Mutating a helical minibinder against TFB5

The target is TFB5 from an unclassified Rotaria, a small subunit of the general transcription and DNA repair factor IIH. The site is a set of beta strands bearing leucines, histidines and a phenylalanine, together with a loop near the N-terminus.

Target sequence: MVNVVKGSLIKCDPAVKQYLVYLDETLAFGEKFILHNLDEQHLFVQTSAVPMIKEKLQEQIDKISYDSAQTK

Starting binder, 89 residues: SSRRERIEALGKEYIKRFRELAERAREELGPEDMEEVESIVLYGEGIIEEVIEFAERGGEGSEEELDEAEANVEAIYLFIKRLEKLLNA

At the outset, the binder's second helix meets target V5, K6, L35, H36 and F44, while its third helix covers target L9, H36, L38, H42 and F44. Every complex here is a model, and every binding outcome is predicted rather than measured. Each candidate is made from the template, meaning the best design so far, and mutations always refer to the binder.

1. I40S+E53Y+L78V alters I40, which rests on target H36, E53, which has no steady contact, and L78, which lies against target L9, L38 and H42. Against the template, these mutations are predicted to give a far poorer binder. No reliable bound arrangement emerges. Shrinking two hydrophobic contact residues is a plausible cause, though their effects cannot be separated.

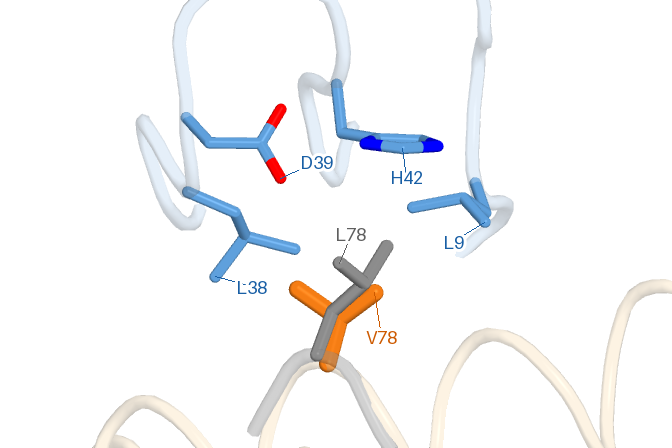
L78V is shown with the old side chain in gray, the new one in orange, and target L9, L38, D39 and H42 in blue. Throughout, dashed lines are the polar contacts of just the one model drawn; the description keeps to bonds found in a majority of the models.

2. A71S adds a hydroxyl to a third-helix residue that only grazes target L9. The model suggests that this makes the binder more potent than the template. Serine grazes L9 just as alanine does, so the contacts do not explain the gain. This candidate becomes the template.

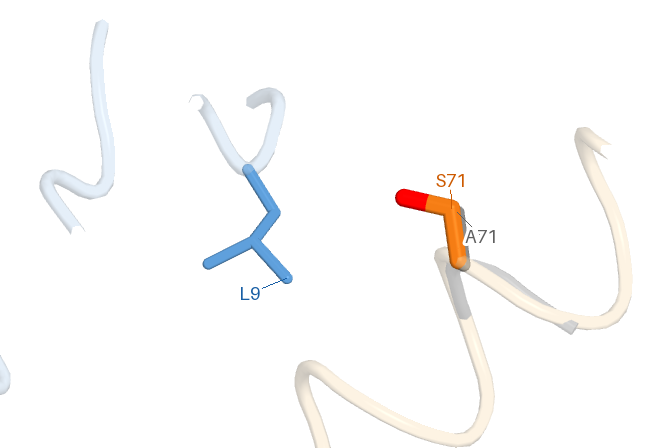
A71S is shown beside target L9.

3. Y43A+S71A+A75L removes a ring lying on target V5, L35 and F44, reverts the serine near target L9, and enlarges A75, which sits against L9 and F44. When these enter the template, predicted binding declines steeply. The binder finds no convincing placement, perhaps because leucine crowds a tight spot while the lost ring leaves a gap.

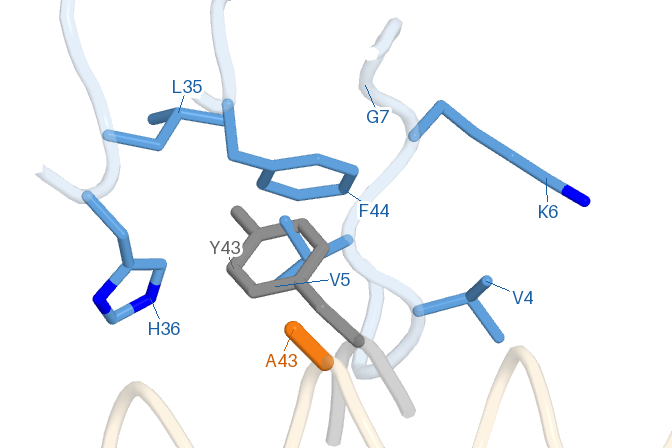
Y43A is shown with target residues including V5, K6, L35 and F44.

4. L42E+I47A+S71A changes L42, which has no steady partner, I47, which touches target F44, and S71, near target L9. Compared with the template, the prediction is worse. E42 only brushes target V5, A47 loses F44, and binder A75 loses L9, although binder E49 reaches target V4. Thinner hydrophobic packing probably contributes.

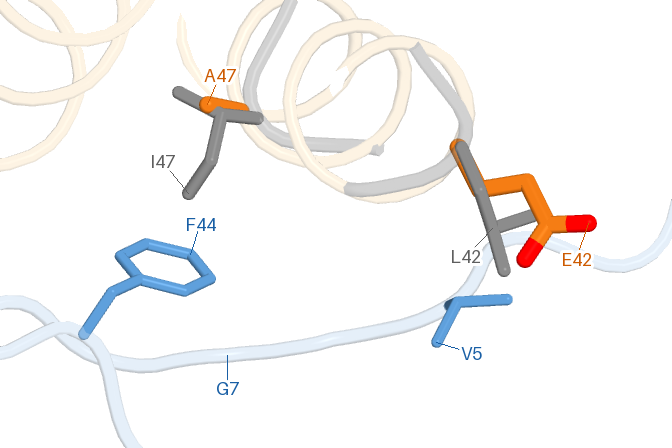
I47A and L42E appear with target V5, G7 and F44.

5. I40L+E50D+S71A reshapes the side chain on target H36, shortens the acid paired with target K6, and removes the hydroxyl near target L9. The set is predicted to leave binding about unchanged, and the template stays. L40 keeps H36, but the salt bridge disappears and binder F79 loses H36. Those contacts and the hydroxyl may be dispensable here, or the mutations may offset one another.

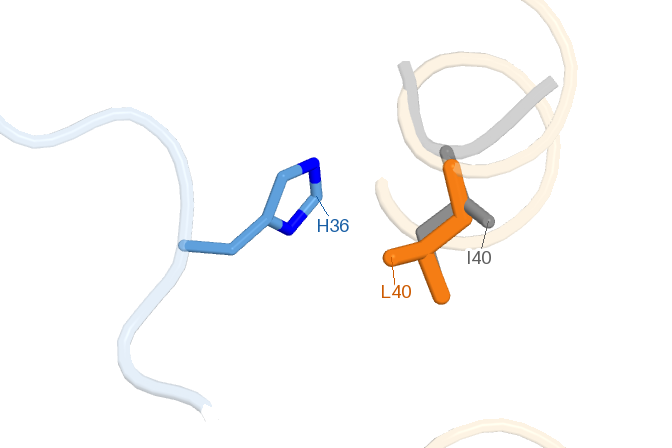
I40L is shown next to target H36.

6. I40H+L78I+F79L replaces I40, on target H36, and two neighbors that together cover target L9, H36, L38, H42 and F44. In the model, this renders the binder far less potent than the template. There is no trustworthy complex to inspect. A polar ring at 40 could pack poorly, as could isoleucine at 78, which branches closer to the backbone than leucine.

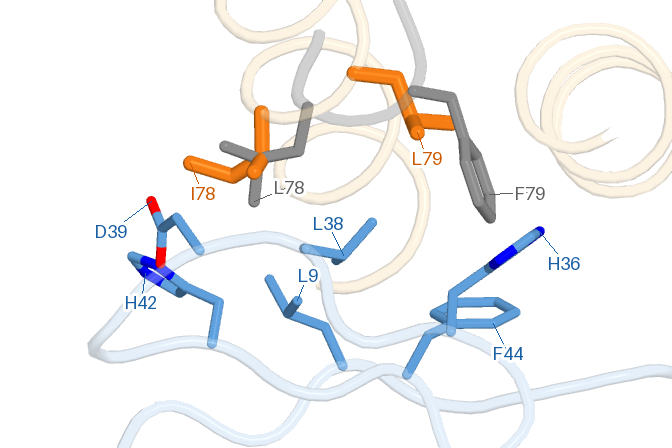
L78I and F79L appear with target residues including L9, H36, L38, H42 and F44.

7. E36S+I40S+E74Q changes binder E36 and I40, which respectively graze and press on target H36, and E74, which touches target L9 and hydrogen bonds to target H42. With these in the template, computed binding falls sharply. No dependable pose remains. I40S is shared with the first candidate, which casts suspicion on a small polar residue there without isolating it.

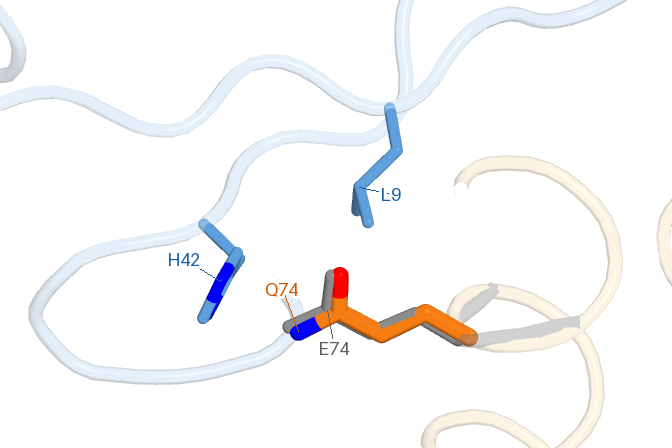
E74Q is shown with target L9 and H42.

8. L42A+Y43S+E50D shortens three second-helix residues: L42, without a steady contact, Y43, on target V5, L35 and F44, and E50, paired with target K6. The predicted result is better than the template. A42 now nestles against target N3 and V5 and forms a backbone-to-backbone hydrogen bond with V5. S43 touches F44 and hydrogen bonds to target H36 in place of binder S39. Binder D50 and E49 both form salt bridges with K6, and binder R82 bonds to the backbone of target N37. Smaller side chains probably let the helix and the target loop draw together. All three mutations are carried forward.

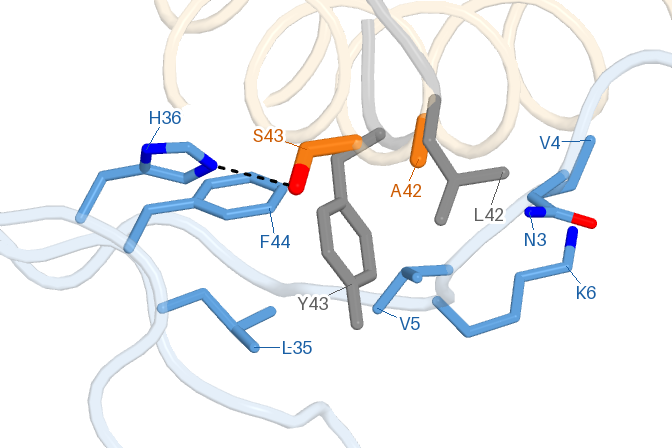
Y43S and L42A appear with target residues including N3, V5, H36 and F44.

9. A42I+G46Y+A75F adds bulk at A42, against target N3 and V5, at G46, which skims target V4, V5 and K6, and at A75, against target L9 and F44. This is predicted to make a much poorer binder than the template. The complex cannot be modeled with confidence, suggesting that at least one of these positions lacks room for its new side chain.

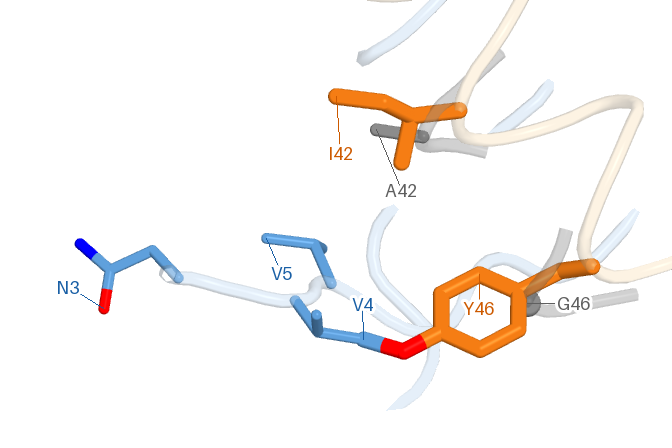
G46Y and A42I are shown with target N3, V4 and V5.

10. A42E+S71A+A75L changes A42 on the target loop, S71 near target L9, and A75 on target L9 and F44. The binder is expected to become far less potent than the template. E42 and L75 keep the old contacts, but A71 leaves L9, binder E74 loses target L9 and H42, and binder R82 loses target N37. Leucine at 75 may wedge the third helix away.

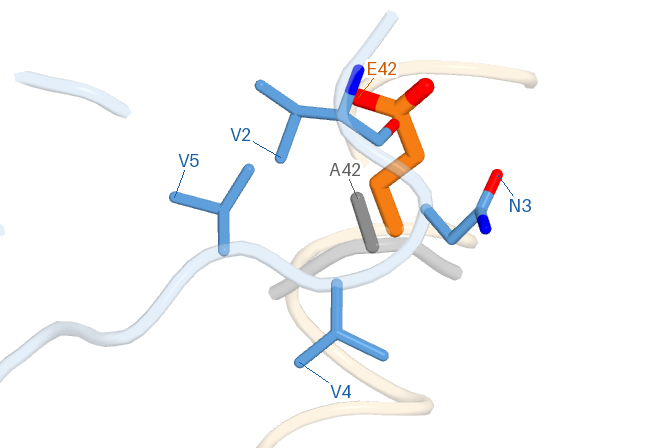
A42E is shown with target V2, N3, V4 and V5.

11. S43W puts a large ring in place of the serine that bonds to target H36 and touches target F44. Once it enters the template, predicted binding declines. Tryptophan reaches target V5, K6, G7, L35 and F44, and binder S39 regains H36, but binder A42 loses its loop packing and backbone bond. The ring seems to act as a spacer, costing more than its new contacts return.

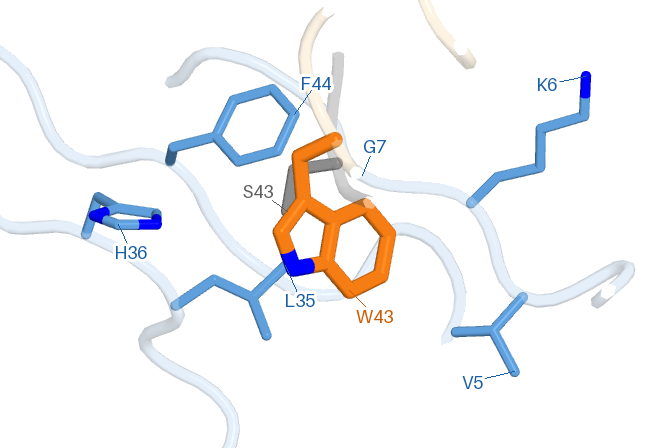
S43W appears with target V5, K6, G7, L35, H36 and F44.

12. A42E+S43A+Y77A alters A42 on target N3 and V5, S43 on target H36 and F44, and Y77, which has no steady contact. Set against the template, the computed outcome is worse. E42 touches target N3 and V4 without the backbone bond, A43 keeps F44 but cedes the H36 bond to binder S39, and binder A75 loses F44. The altered hydrogen bonding may account for the decline.

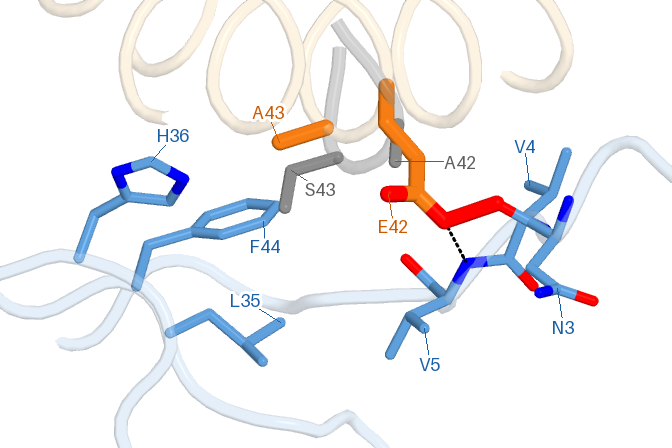
A42E and S43A appear with target residues including N3, V4, V5, H36 and F44.

13. K12R+I47L+F79L changes K12, a first-helix residue with no steady contact, I47 on target F44, and F79 on target H36, L38 and F44. Together they are predicted to give a better binder than the template. R12 stays unengaged, L47 keeps F44, L79 keeps only H36, and binder E74 loses its bond to target H42. The contacts do not explain the gain, though leucine's preference for helices might help. This candidate becomes the template.

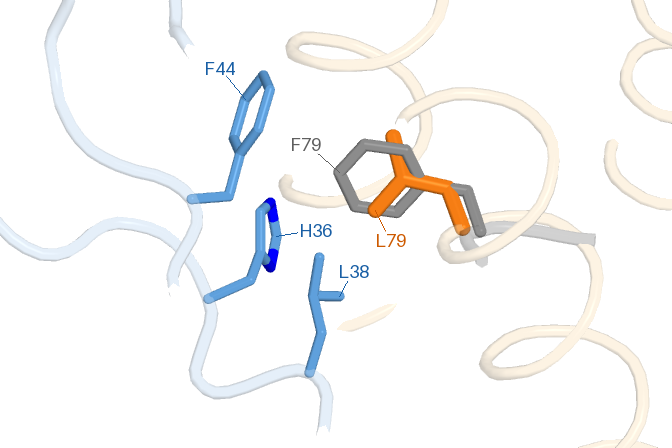
F79L is shown with target H36, L38 and F44.

14. S71W enlarges the serine that lightly touches target L9. The model suggests a less potent binder than the template. Yet W71 lies against target L9 and K11 and hydrogen bonds to the L9 backbone. These added contacts do not account for the loss, which might reflect the strain of accommodating the ring.

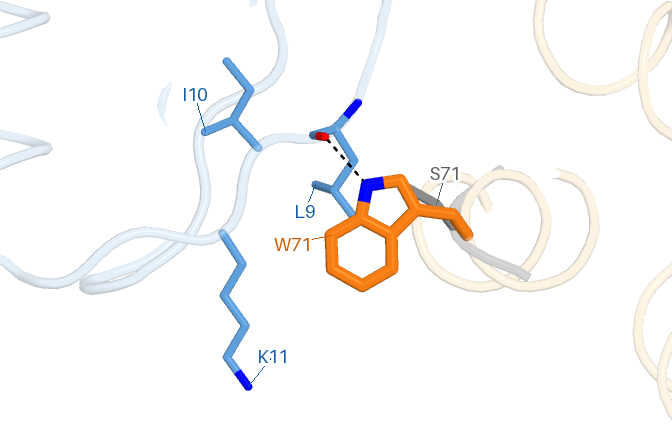
S71W appears with target L9, I10 and K11.

15. I40V+L47V+D50P trims the side chains on target H36 and F44 and replaces an acid paired with target K6. When these are introduced, predicted binding holds about steady, and the template is kept. Both valines retain their partners, P50 makes no steady contact, and binder E74 regains its bond to target H42. Binder E49 may be enough to satisfy K6.

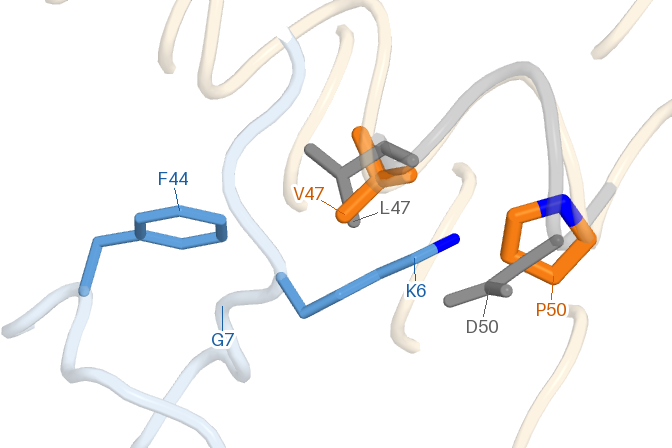
L47V and D50P are shown with target K6, G7 and F44.

16. A42M lengthens the residue that touches target N3, V4 and V5 and bonds to the V5 backbone. The prediction is roughly equivalent to the template, which stays. M42 preserves all these contacts, and binder E49 gains one with V4. Flexible, unbranched methionine can probably bend aside, so small size is not a strict requirement here.

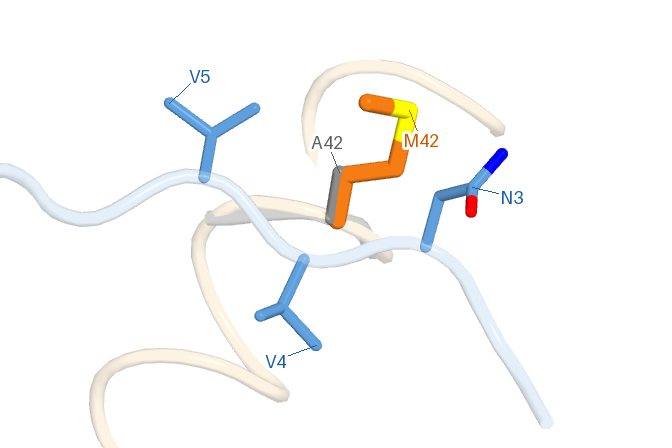
A42M appears with target N3, V4 and V5.

17. I40V+E74D+A75M shortens I40, on target H36, and E74, on target L9, while enlarging A75, on target L9 and F44. Against the template, this is predicted to leave a far poorer binder. No credible pose is found. Since I40V is tolerated in candidate 15, crowding at 75 is a likelier cause, although E74D may contribute.

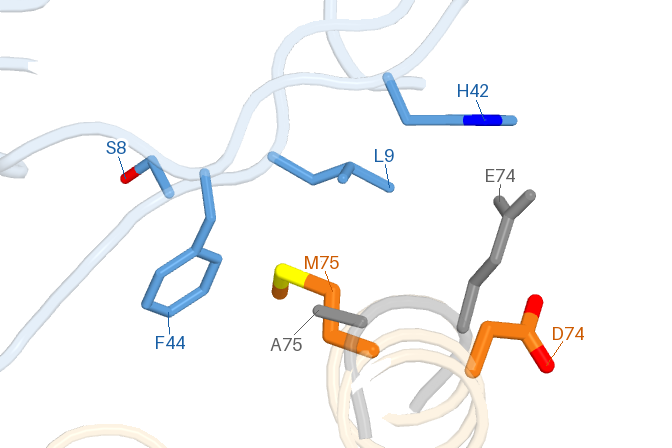
A75M and E74D are shown with target S8, L9, H42 and F44.

18. I40T+E45D+E49G changes I40 on target H36, E45, which skims target V4, and E49, paired with target K6. The binder is expected to be less potent than the template. T40 only brushes H36, and neither D45 nor G49 holds a contact, although binder R82 gains a hydrogen bond to H36. Weaker packing, the lost salt bridge and a helix-loosening glycine could each play a part.

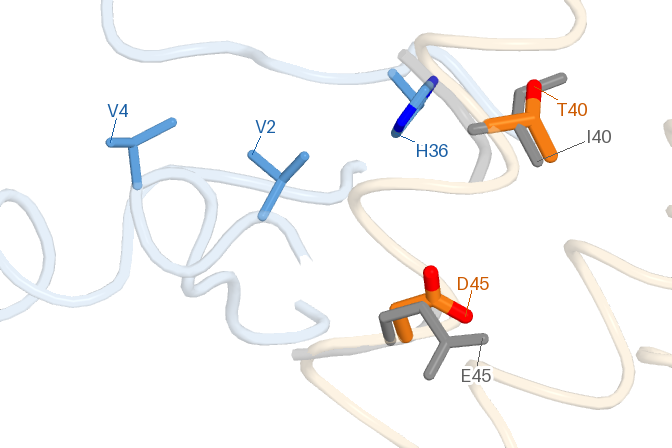
I40T and E45D appear with target V2, V4 and H36.

The best design overall is candidate 13, which carries K12R+L42A+Y43S+I47L+E50D+A71S+F79L relative to the start. It is predicted to bind far better than the starting design, and its interface is modeled with confidence.

Final sequence: SSRRERIEALGREYIKRFRELAERAREELGPEDMEEVESIVASGEGLIEDVIEFAERGGEGSEEELDEAESNVEAIYLLIKRLEKLLNA

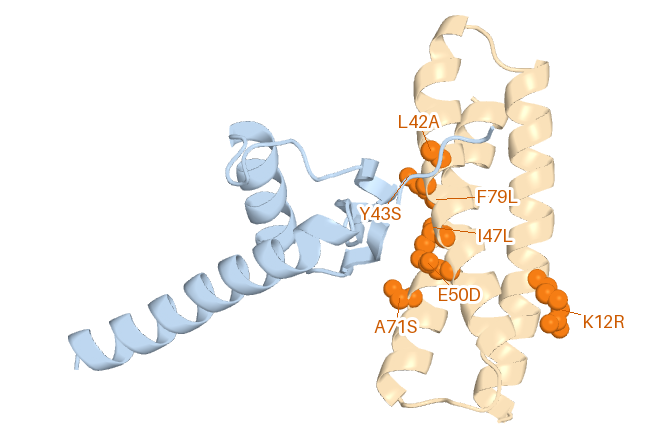
The whole final complex is shown with the target in pale blue, the binder in pale orange, and side chains that differ from the start as orange spheres.

On the binder's second helix, the predictions favor a close approach to the target loop. Alanine or methionine at 42, with serine at 43, allows a backbone bond to target V5 and a side-chain bond to target H36. Aliphatic residues suit 40 and 47, facing target H36 and F44. Acids at 49 and 50 complement target K6, though the one at 50 appears dispensable.

On the third helix, they favor serine at 71, glutamate at 74, alanine at 75 and leucines at 78 and 79, covering target L9, H36, L38, H42 and F44. They argue against tryptophan at 43 or 71, each unfavorable on its own despite added contacts. With less certainty, since the evidence comes from combined mutations, they also disfavor bulk at 75, polar residues at 40, glutamate at 42, and valine or isoleucine at 78.